# Substitutions in a minibinder against a MerR family transcriptional regulator

The target was a MerR family transcriptional regulator from Actinomycetes.

Target sequence: MTERGEELGVYAISVVAQLVGTGQQNIRLYERKGLLTPDRTAGGTRQYSNADLAVLQRIGELLEEGLNLAGVAKVLELEAVNARLQGELSRLRSRRT

Starting binder sequence: MNIKELLEWVQEAIRYLERLVEEFKAEGASDANLGAIRIIRKTLKSYRKIERLAIEEVKKEAQ

Computed backbone of the complex, before any changes:
């Protein structure tokens, strides 16, 4: 099950901003920096998924701890890669038997 | 991805995170910097665990 892959856009930007306590301008900045990529409607309106919400919450946590946006981007990337590698390692180890 | 490729990726990630910790340490001991170091070290610990297990798998494949 790809729970982190609940990628279906559900929320408008005003709703996610309210849910995470982050201004809409900052959310747009994070998108421009490549930290998240929300879906868009046919009319070009952004739609944010539950996975996007989790990413936004994590961005806020990392900024609060003193990272700049470049550091946030790298830590987010490495956390995602870490999770993927844990899964790959587990599969490789189970095939040995 | 094979186990040797996985190990290389993990080791590169560890090196990056170690450099990032040192950068925050060089900036000084503010509460924000110490918090950032704590979070990064938690990620490092997870990567080092993967590294240890991957090294074991490489050794087993060498037989």
């Amino acid at each position: 099950m790809t729970e982190r892959g609940e990628e279906l856009g559900v929320y408008a930007i005003s709703v996610v901003a309210q849910l995470v306590g982050t201004g809409q301008q900052n959310i747009r900045l994070y998108e421009r920096k490549g930290l998240l990529t929300p879906d868009r409607t046919a009319g070009g309106t952004r739609q944010y998924s539950n996975a996007d919400l989790a990413v936004l919450q994590r961005i806020g946590e990392l900024l609060e701890e003193g990272l700049n946006l470049a550091g946030v981007a790298k830590v987010l990337e490495l956390e995602a890669v870490n999770a993927r590698l844990q899964g790959e390692l587990s599969r490789l180890r189970s095939r040995r038997t | 991805m094979n186990i040797k490729e996985l190990l290389e990726w993990v080791q590169e990630a560890i090196r990056y995170l170690e450099r990032l910790v040192e950068e925050f340490k060089a900036e000084g001991a503010s509460d924000a910097n110490l918090g950032a170091i704590r979070i990064i070290r938690k990620t490092l610990k997870s990567y080092r665990k993967i590294e240890r297990l991957a090294i074991e798998e490489v050794k087993k494949e060498a037989q």

All structures and binding outcomes described here were computed, not measured.

## 1. Ala54Val

The first mutant enlarged Ala54 in helix 2 of the starting binder, which had no reliably modelled position on the target. Our calculations indicated that Ala54Val disfavored complex formation. The mutant could not be placed either, so no contacts explained the result, and the start remained the running best.

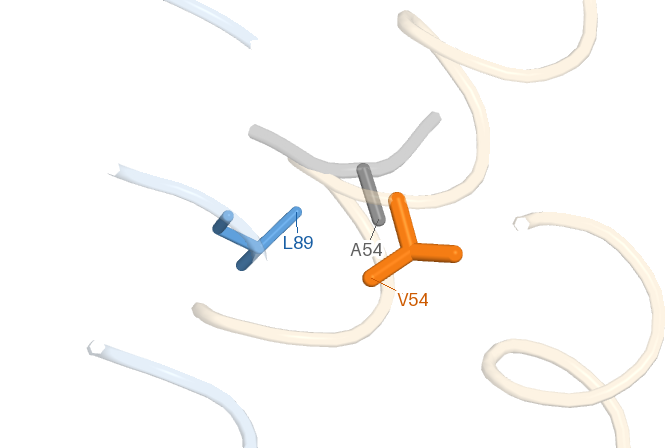
Ala54Val near target Leu89, with the old side chain in gray, the new one in orange and the target residue in blue. Dashes in these pictures mark polar contacts in a single prediction; the text goes by what most predictions agree on, which may be fewer bonds.

## 2. Thr43Val+Glu57Lys+Lys60Ser

These substitutions replaced three helix 2 residues whose contacts were undefined. The predicted grip on the target loosened. The binding arrangement stayed uncertain, and no single substitution could be blamed.

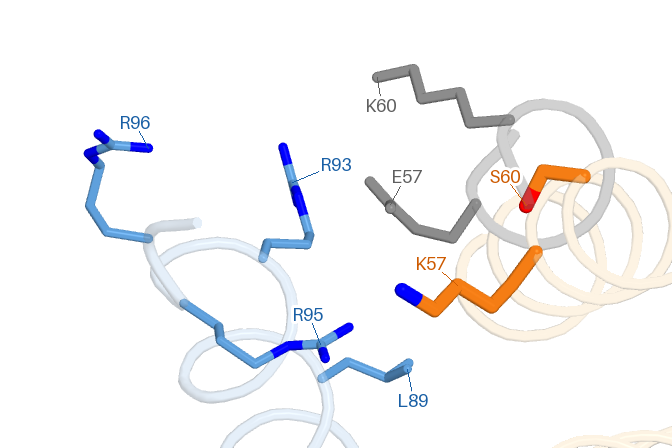
Glu57Lys and Lys60Ser with target Leu89, Arg93, Arg95 and Arg96.

## 3. Lys60Tyr

Binder Lys60, still without an assignable partner, became tyrosine. Introducing Lys60Tyr increased the predicted affinity, and this mutant became the running best. The binder now adopted a defined position, with Tyr60 against target Arg96. The ring probably offered arginine a flat packing surface where lysine would have repelled it.

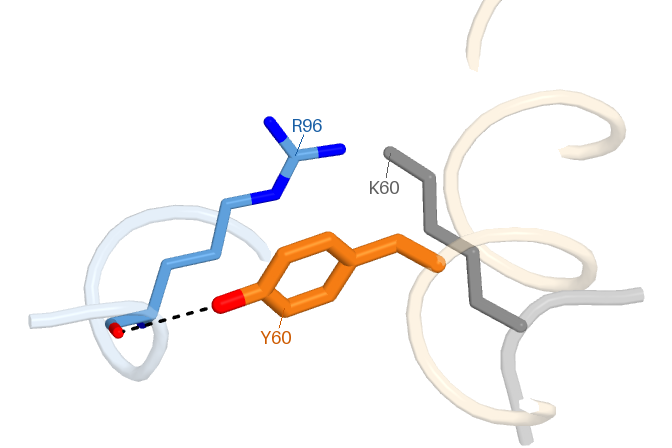
Lys60Tyr beside target Arg96.

## 4. Leu6Asp

Leu6, in binder helix 1, lay against target Leu85, Glu88 and Leu89. Leu6Asp was calculated to be neutral toward complex formation and was not retained. Aspartate still touched target Leu85 but sat near the like charge of Glu88. New packing by binder Ile3, Ile50 and Glu57 may have compensated.

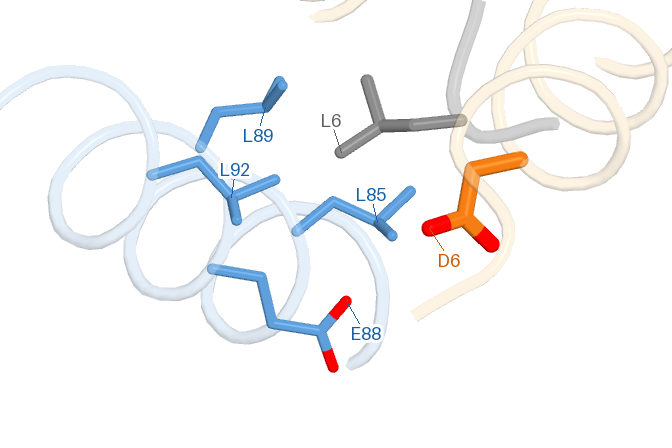
Leu6Asp with target Leu85, Glu88, Leu89 and Leu92.

## 5. Tyr60Asp

Aspartate replaced binder Tyr60, which rested on target Arg96. The modelled grip loosened, and the binder could no longer be placed reliably. A short acidic side chain apparently could not replace the ring, despite complementing the arginine's charge.

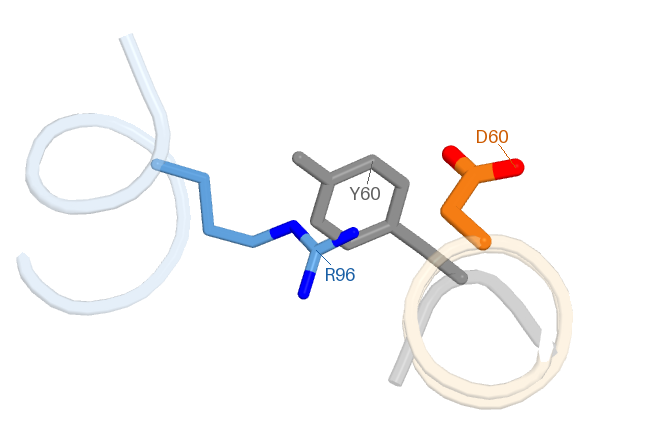
Tyr60Asp beside target Arg96.

## 6. Glu57Asn

Glu57, in binder helix 2, formed salt bridges with target Arg93 and Arg96. Introducing Glu57Asn greatly decreased the predicted affinity and left no well-defined complex. Shorter and uncharged, asparagine cannot form these bridges, which suggested that they anchored this end of the helix.

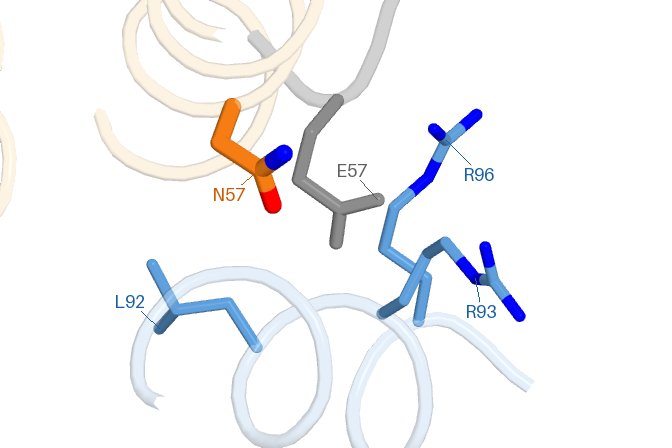
Glu57Asn with target Leu92, Arg93 and Arg96.

## 7. Leu6Ile+Ile39Asn+Thr43Lys

Binder Leu6 contacted target Leu85, Glu88 and Leu89. In helix 2, Ile39 met target Leu62 and Glu65, while Thr43 grazed target Leu78 and Glu79. Our calculations indicated that the three substitutions together disfavored complex formation. With no dependable placement for the mutant, the cause remained unresolved.

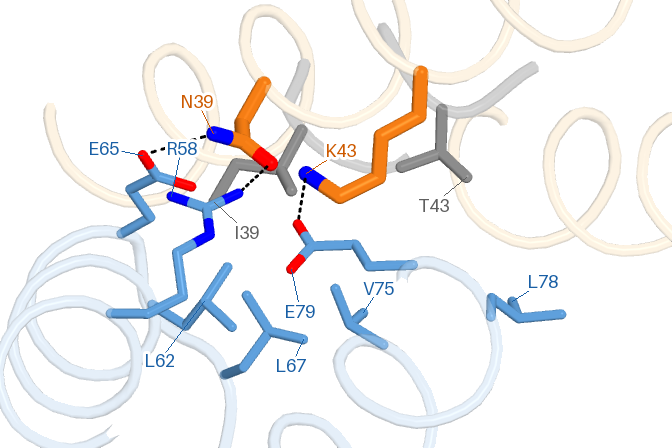
Ile39Asn and Thr43Lys with target residues including Leu62, Glu65, Leu78 and Glu79.

## 8. Glu56Gln

Glu56, in binder helix 2, made no persistent target contact. The predicted grip of the Glu56Gln mutant neither tightened nor loosened, and the running best stood. Glutamine also found no partner, so this charge seemed dispensable, unlike that of neighboring Glu57.

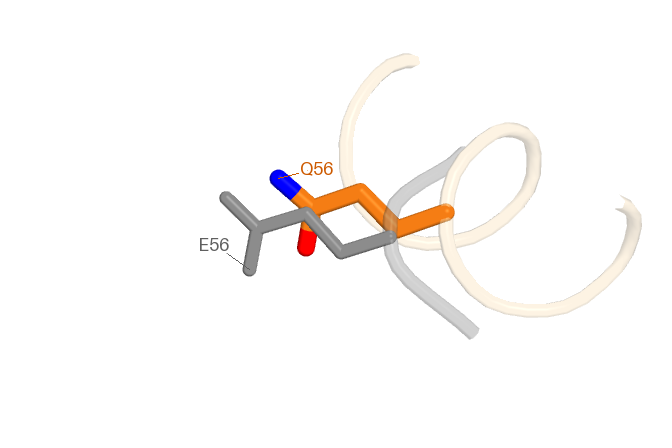
Glu56Gln, with no target residue near enough to be drawn.

## 9. Ile3Ala

Ile3, early in binder helix 1, leaned on target Leu92. Introducing Ile3Ala greatly increased the predicted affinity, and it joined Lys60Tyr in the running best. Alanine only brushed target Leu92, which binder Leu6 now reached. Binder Trp9 gained packing against target Arg84, and binder Met1 a backbone hydrogen bond to target Arg91, although contacts with target Lys74 and Glu65 were lost. Removing bulk may have let helix 1 settle more favorably.

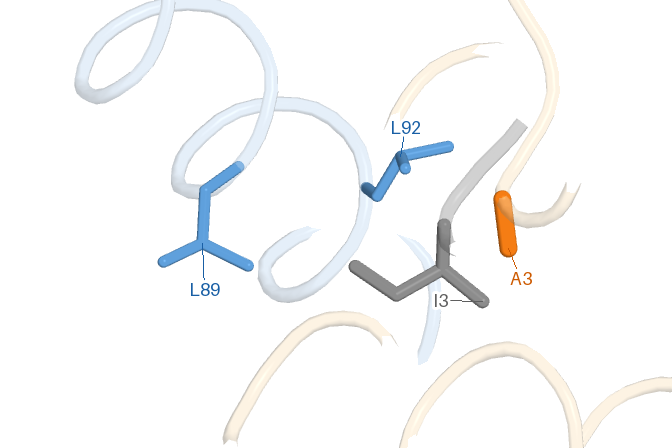
Ile3Ala with target Leu89 and Leu92.

## 10. Tyr47Phe

Tyr47, in binder helix 2, hydrogen-bonded to the backbone of target Leu78 and lay against Val81, Asn82 and Leu85. Tyr47Phe was calculated to disfavor complex formation. Phenylalanine preserved the ring packing but lacked the hydroxyl for the hydrogen bond. That loss, along with contacts shed by binder Leu6, Trp9 and Ala32, probably explained the decline in this background.

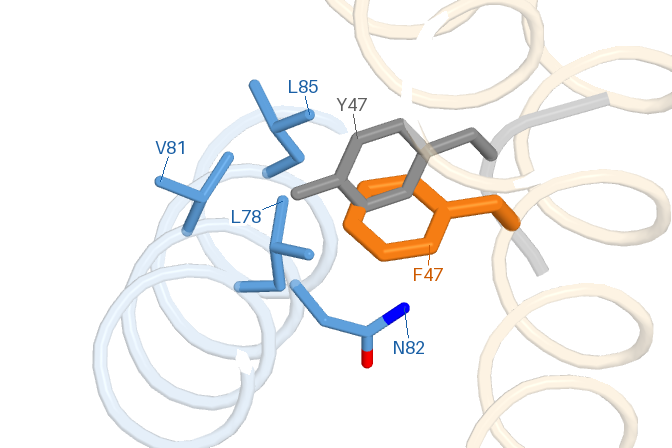
Tyr47Phe with target Leu78, Val81, Asn82 and Leu85.

## 11. Tyr16Arg

Tyr16, in binder helix 1, lightly touched target Lys74 and Glu77. With Tyr16Arg, the modelled grip stayed about the same, and tyrosine was kept. Arginine made no lasting contact, suggesting that this position contributed little at this stage.

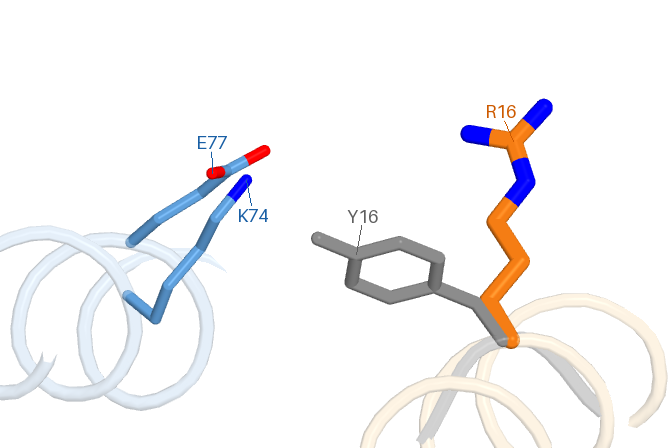
Tyr16Arg near target Lys74 and Glu77.

## 12. Arg38His+Tyr47Leu+Glu61Asp

In binder helix 2, Arg38 grazed target Glu65, Tyr47 engaged the target's Leu78 backbone, Val81, Asn82 and Leu85, and Glu61 paired with target Arg95. Introducing these substitutions decreased the predicted affinity. His38 had no stable partner, Leu47 touched only target Asn82, and Asp61 preserved the salt bridge. Loss of the tyrosine was a plausible cause, though this mutant did not isolate it.

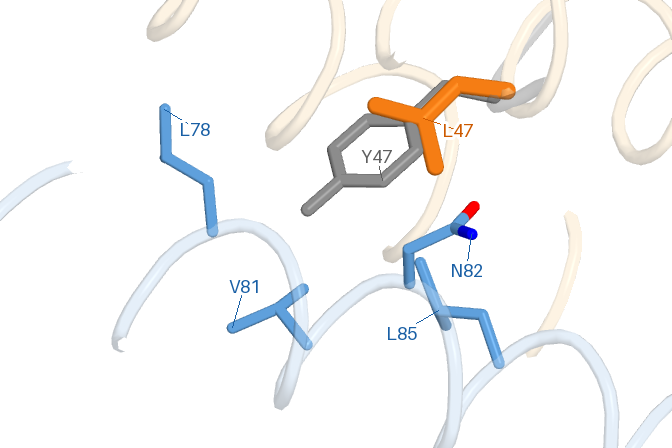
Tyr47Leu with target Leu78, Val81, Asn82 and Leu85.

## 13. Trp9Leu+Tyr47Phe+Tyr60Glu

Trp9, in binder helix 1, covered target Val81, Arg84 and Leu85, while Tyr47 bonded to target Leu78 and Tyr60 rested on target Arg96. Our calculations indicated that the combination disfavored complex formation. Glu60 still met target Arg96, but Leu9 reached only target Leu85, and Phe47 lost the hydrogen bond and its contact with target Leu85. Thinner coverage of this largely nonpolar patch may have contributed.

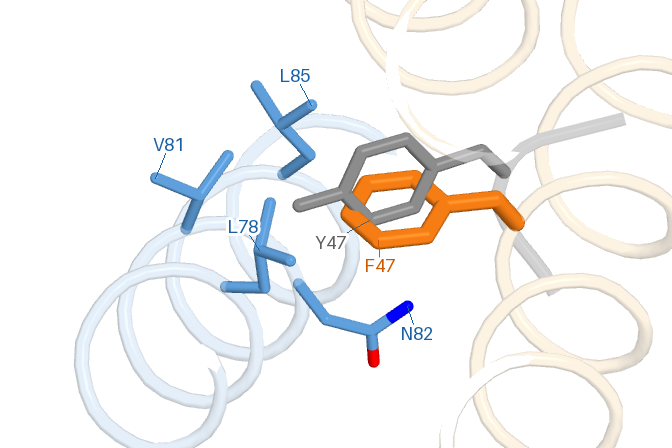
Tyr47Phe amid target Leu78, Val81, Asn82 and Leu85.

## 14. Leu17Ala+Asp31Ile+Ile39Asn

Leu17, in binder helix 1, contacted target Leu78. In helix 2, Asp31 skimmed target Gly66, and Ile39 sat against target Leu67 and Val75. The predicted grip of the triple mutant tightened, and all three substitutions entered the running best.

Asn39 hydrogen-bonded to target Arg58 and Glu65 while still touching Val75, whereas Ile31 made only glancing contacts. Ala17 stayed on target Leu78, now joined by binder Tyr16 and Leu20. Both polar bonding and closer helix packing may have helped, but their effects were not separated. Ile39Asn had also appeared in unfavorable mutant 7, so any benefit could depend on context.

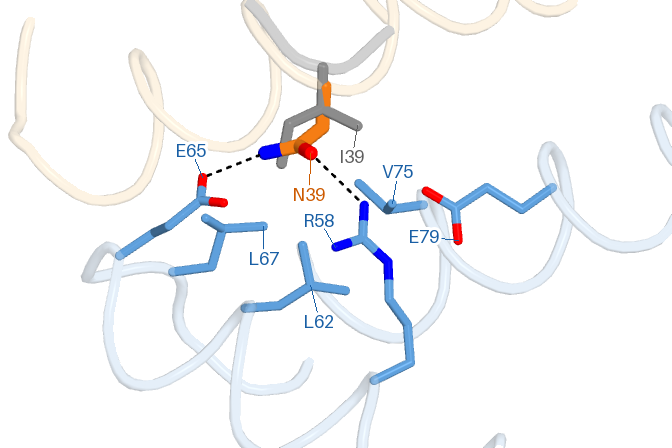
Ile39Asn with target residues including Arg58, Glu65, Leu67 and Val75.

## 15. Trp9Tyr+Ala13Gln+Tyr47Phe

Binder Trp9 covered target Val81, Arg84 and Leu85, and Ala13, one turn along, brushed target Val81 and Leu85. Binder Tyr47 still bonded to the backbone of target Leu78. Introducing these substitutions left the predicted affinity essentially unchanged, and none was retained.

Tyr9 touched only target Leu85, and Phe47 kept its packing without the hydrogen bond. Packing of Gln13 against target Val81 and a new backbone hydrogen bond between binder Met1 and target Glu88 may have offset the losses.

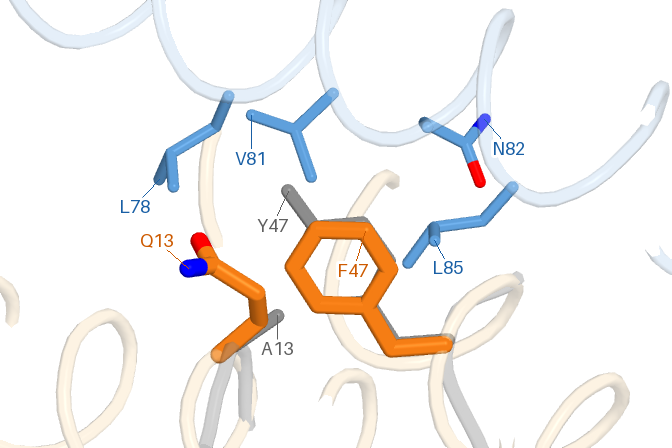
Tyr47Phe and Ala13Gln with target Leu78, Val81, Asn82 and Leu85.

## 16. Ala17Glu

Binder Ala17 sat against target Leu78. Ala17Glu was calculated to disfavor complex formation. Glutamate still touched that leucine, but binder Leu6, Tyr16 and Leu20 lost packing against target Leu85, Glu77 and Leu78, respectively. A larger, charged side chain at this nonpolar spot probably unsettled helix 1.

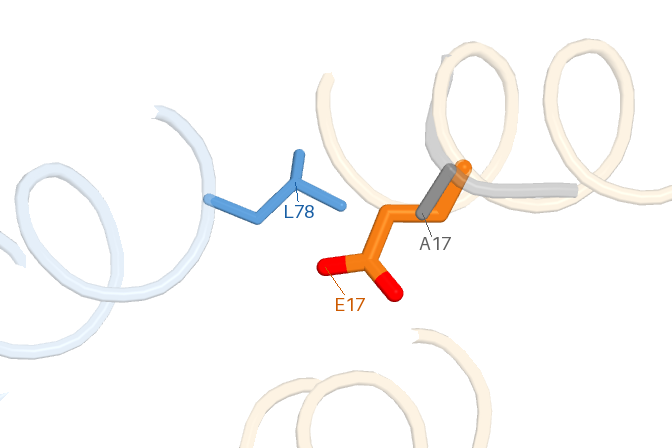
Ala17Glu beside target Leu78.

## The final design and what the predictions favored

The best design overall was mutant 14, carrying Ile3Ala+Leu17Ala+Asp31Ile+Ile39Asn+Lys60Tyr. It was predicted to bind far better than the start, with a confidently modelled interface.

Final binder sequence: MNAKELLEWVQEAIRYAERLVEEFKAEGASIANLGAIRNIRKTLKSYRKIERLAIEEVKYEAQ

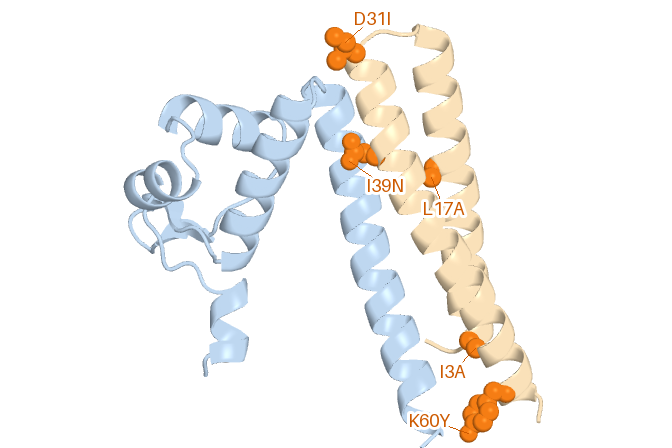
The final complex, with the target in pale blue, the binder in pale orange and side chains that differ from the start as orange spheres.

The predictions favored a binder that covered the target's helical stripe of Leu78, Val81, Leu85, Leu89 and Leu92 with nonpolar and aromatic side chains. Binder Leu6, Trp9, Val10, Tyr16, Ala17 and Leu20 supplied these from helix 1, and Ile40, Tyr47, Ile50 and Leu53 from helix 2. Larger was not always better: alanine was strongly preferred to isoleucine at position 3 and was accommodated at 17. Tyrosine suited position 47, combining ring packing with a hydrogen bond to the target backbone.

Polar partners flanked this stripe. Target Arg93, Arg95 and Arg96 were met by binder glutamates at 57 and 61 and an aromatic ring at 60. At the other end, binder Arg38 and Asn39 engaged target Glu65, with Asn39 also bonding to target Arg58. In between, binder Ser46 hydrogen-bonded to target Asn82 and Gln86.

The predictions argued against removing the binder's acid at 57, placing lysine or aspartate at 60, putting glutamate at 17, or giving up the Tyr47 hydroxyl without compensation. Leu6Asp, Tyr16Arg and Glu56Gln were tolerated where tested but offered no predicted gain.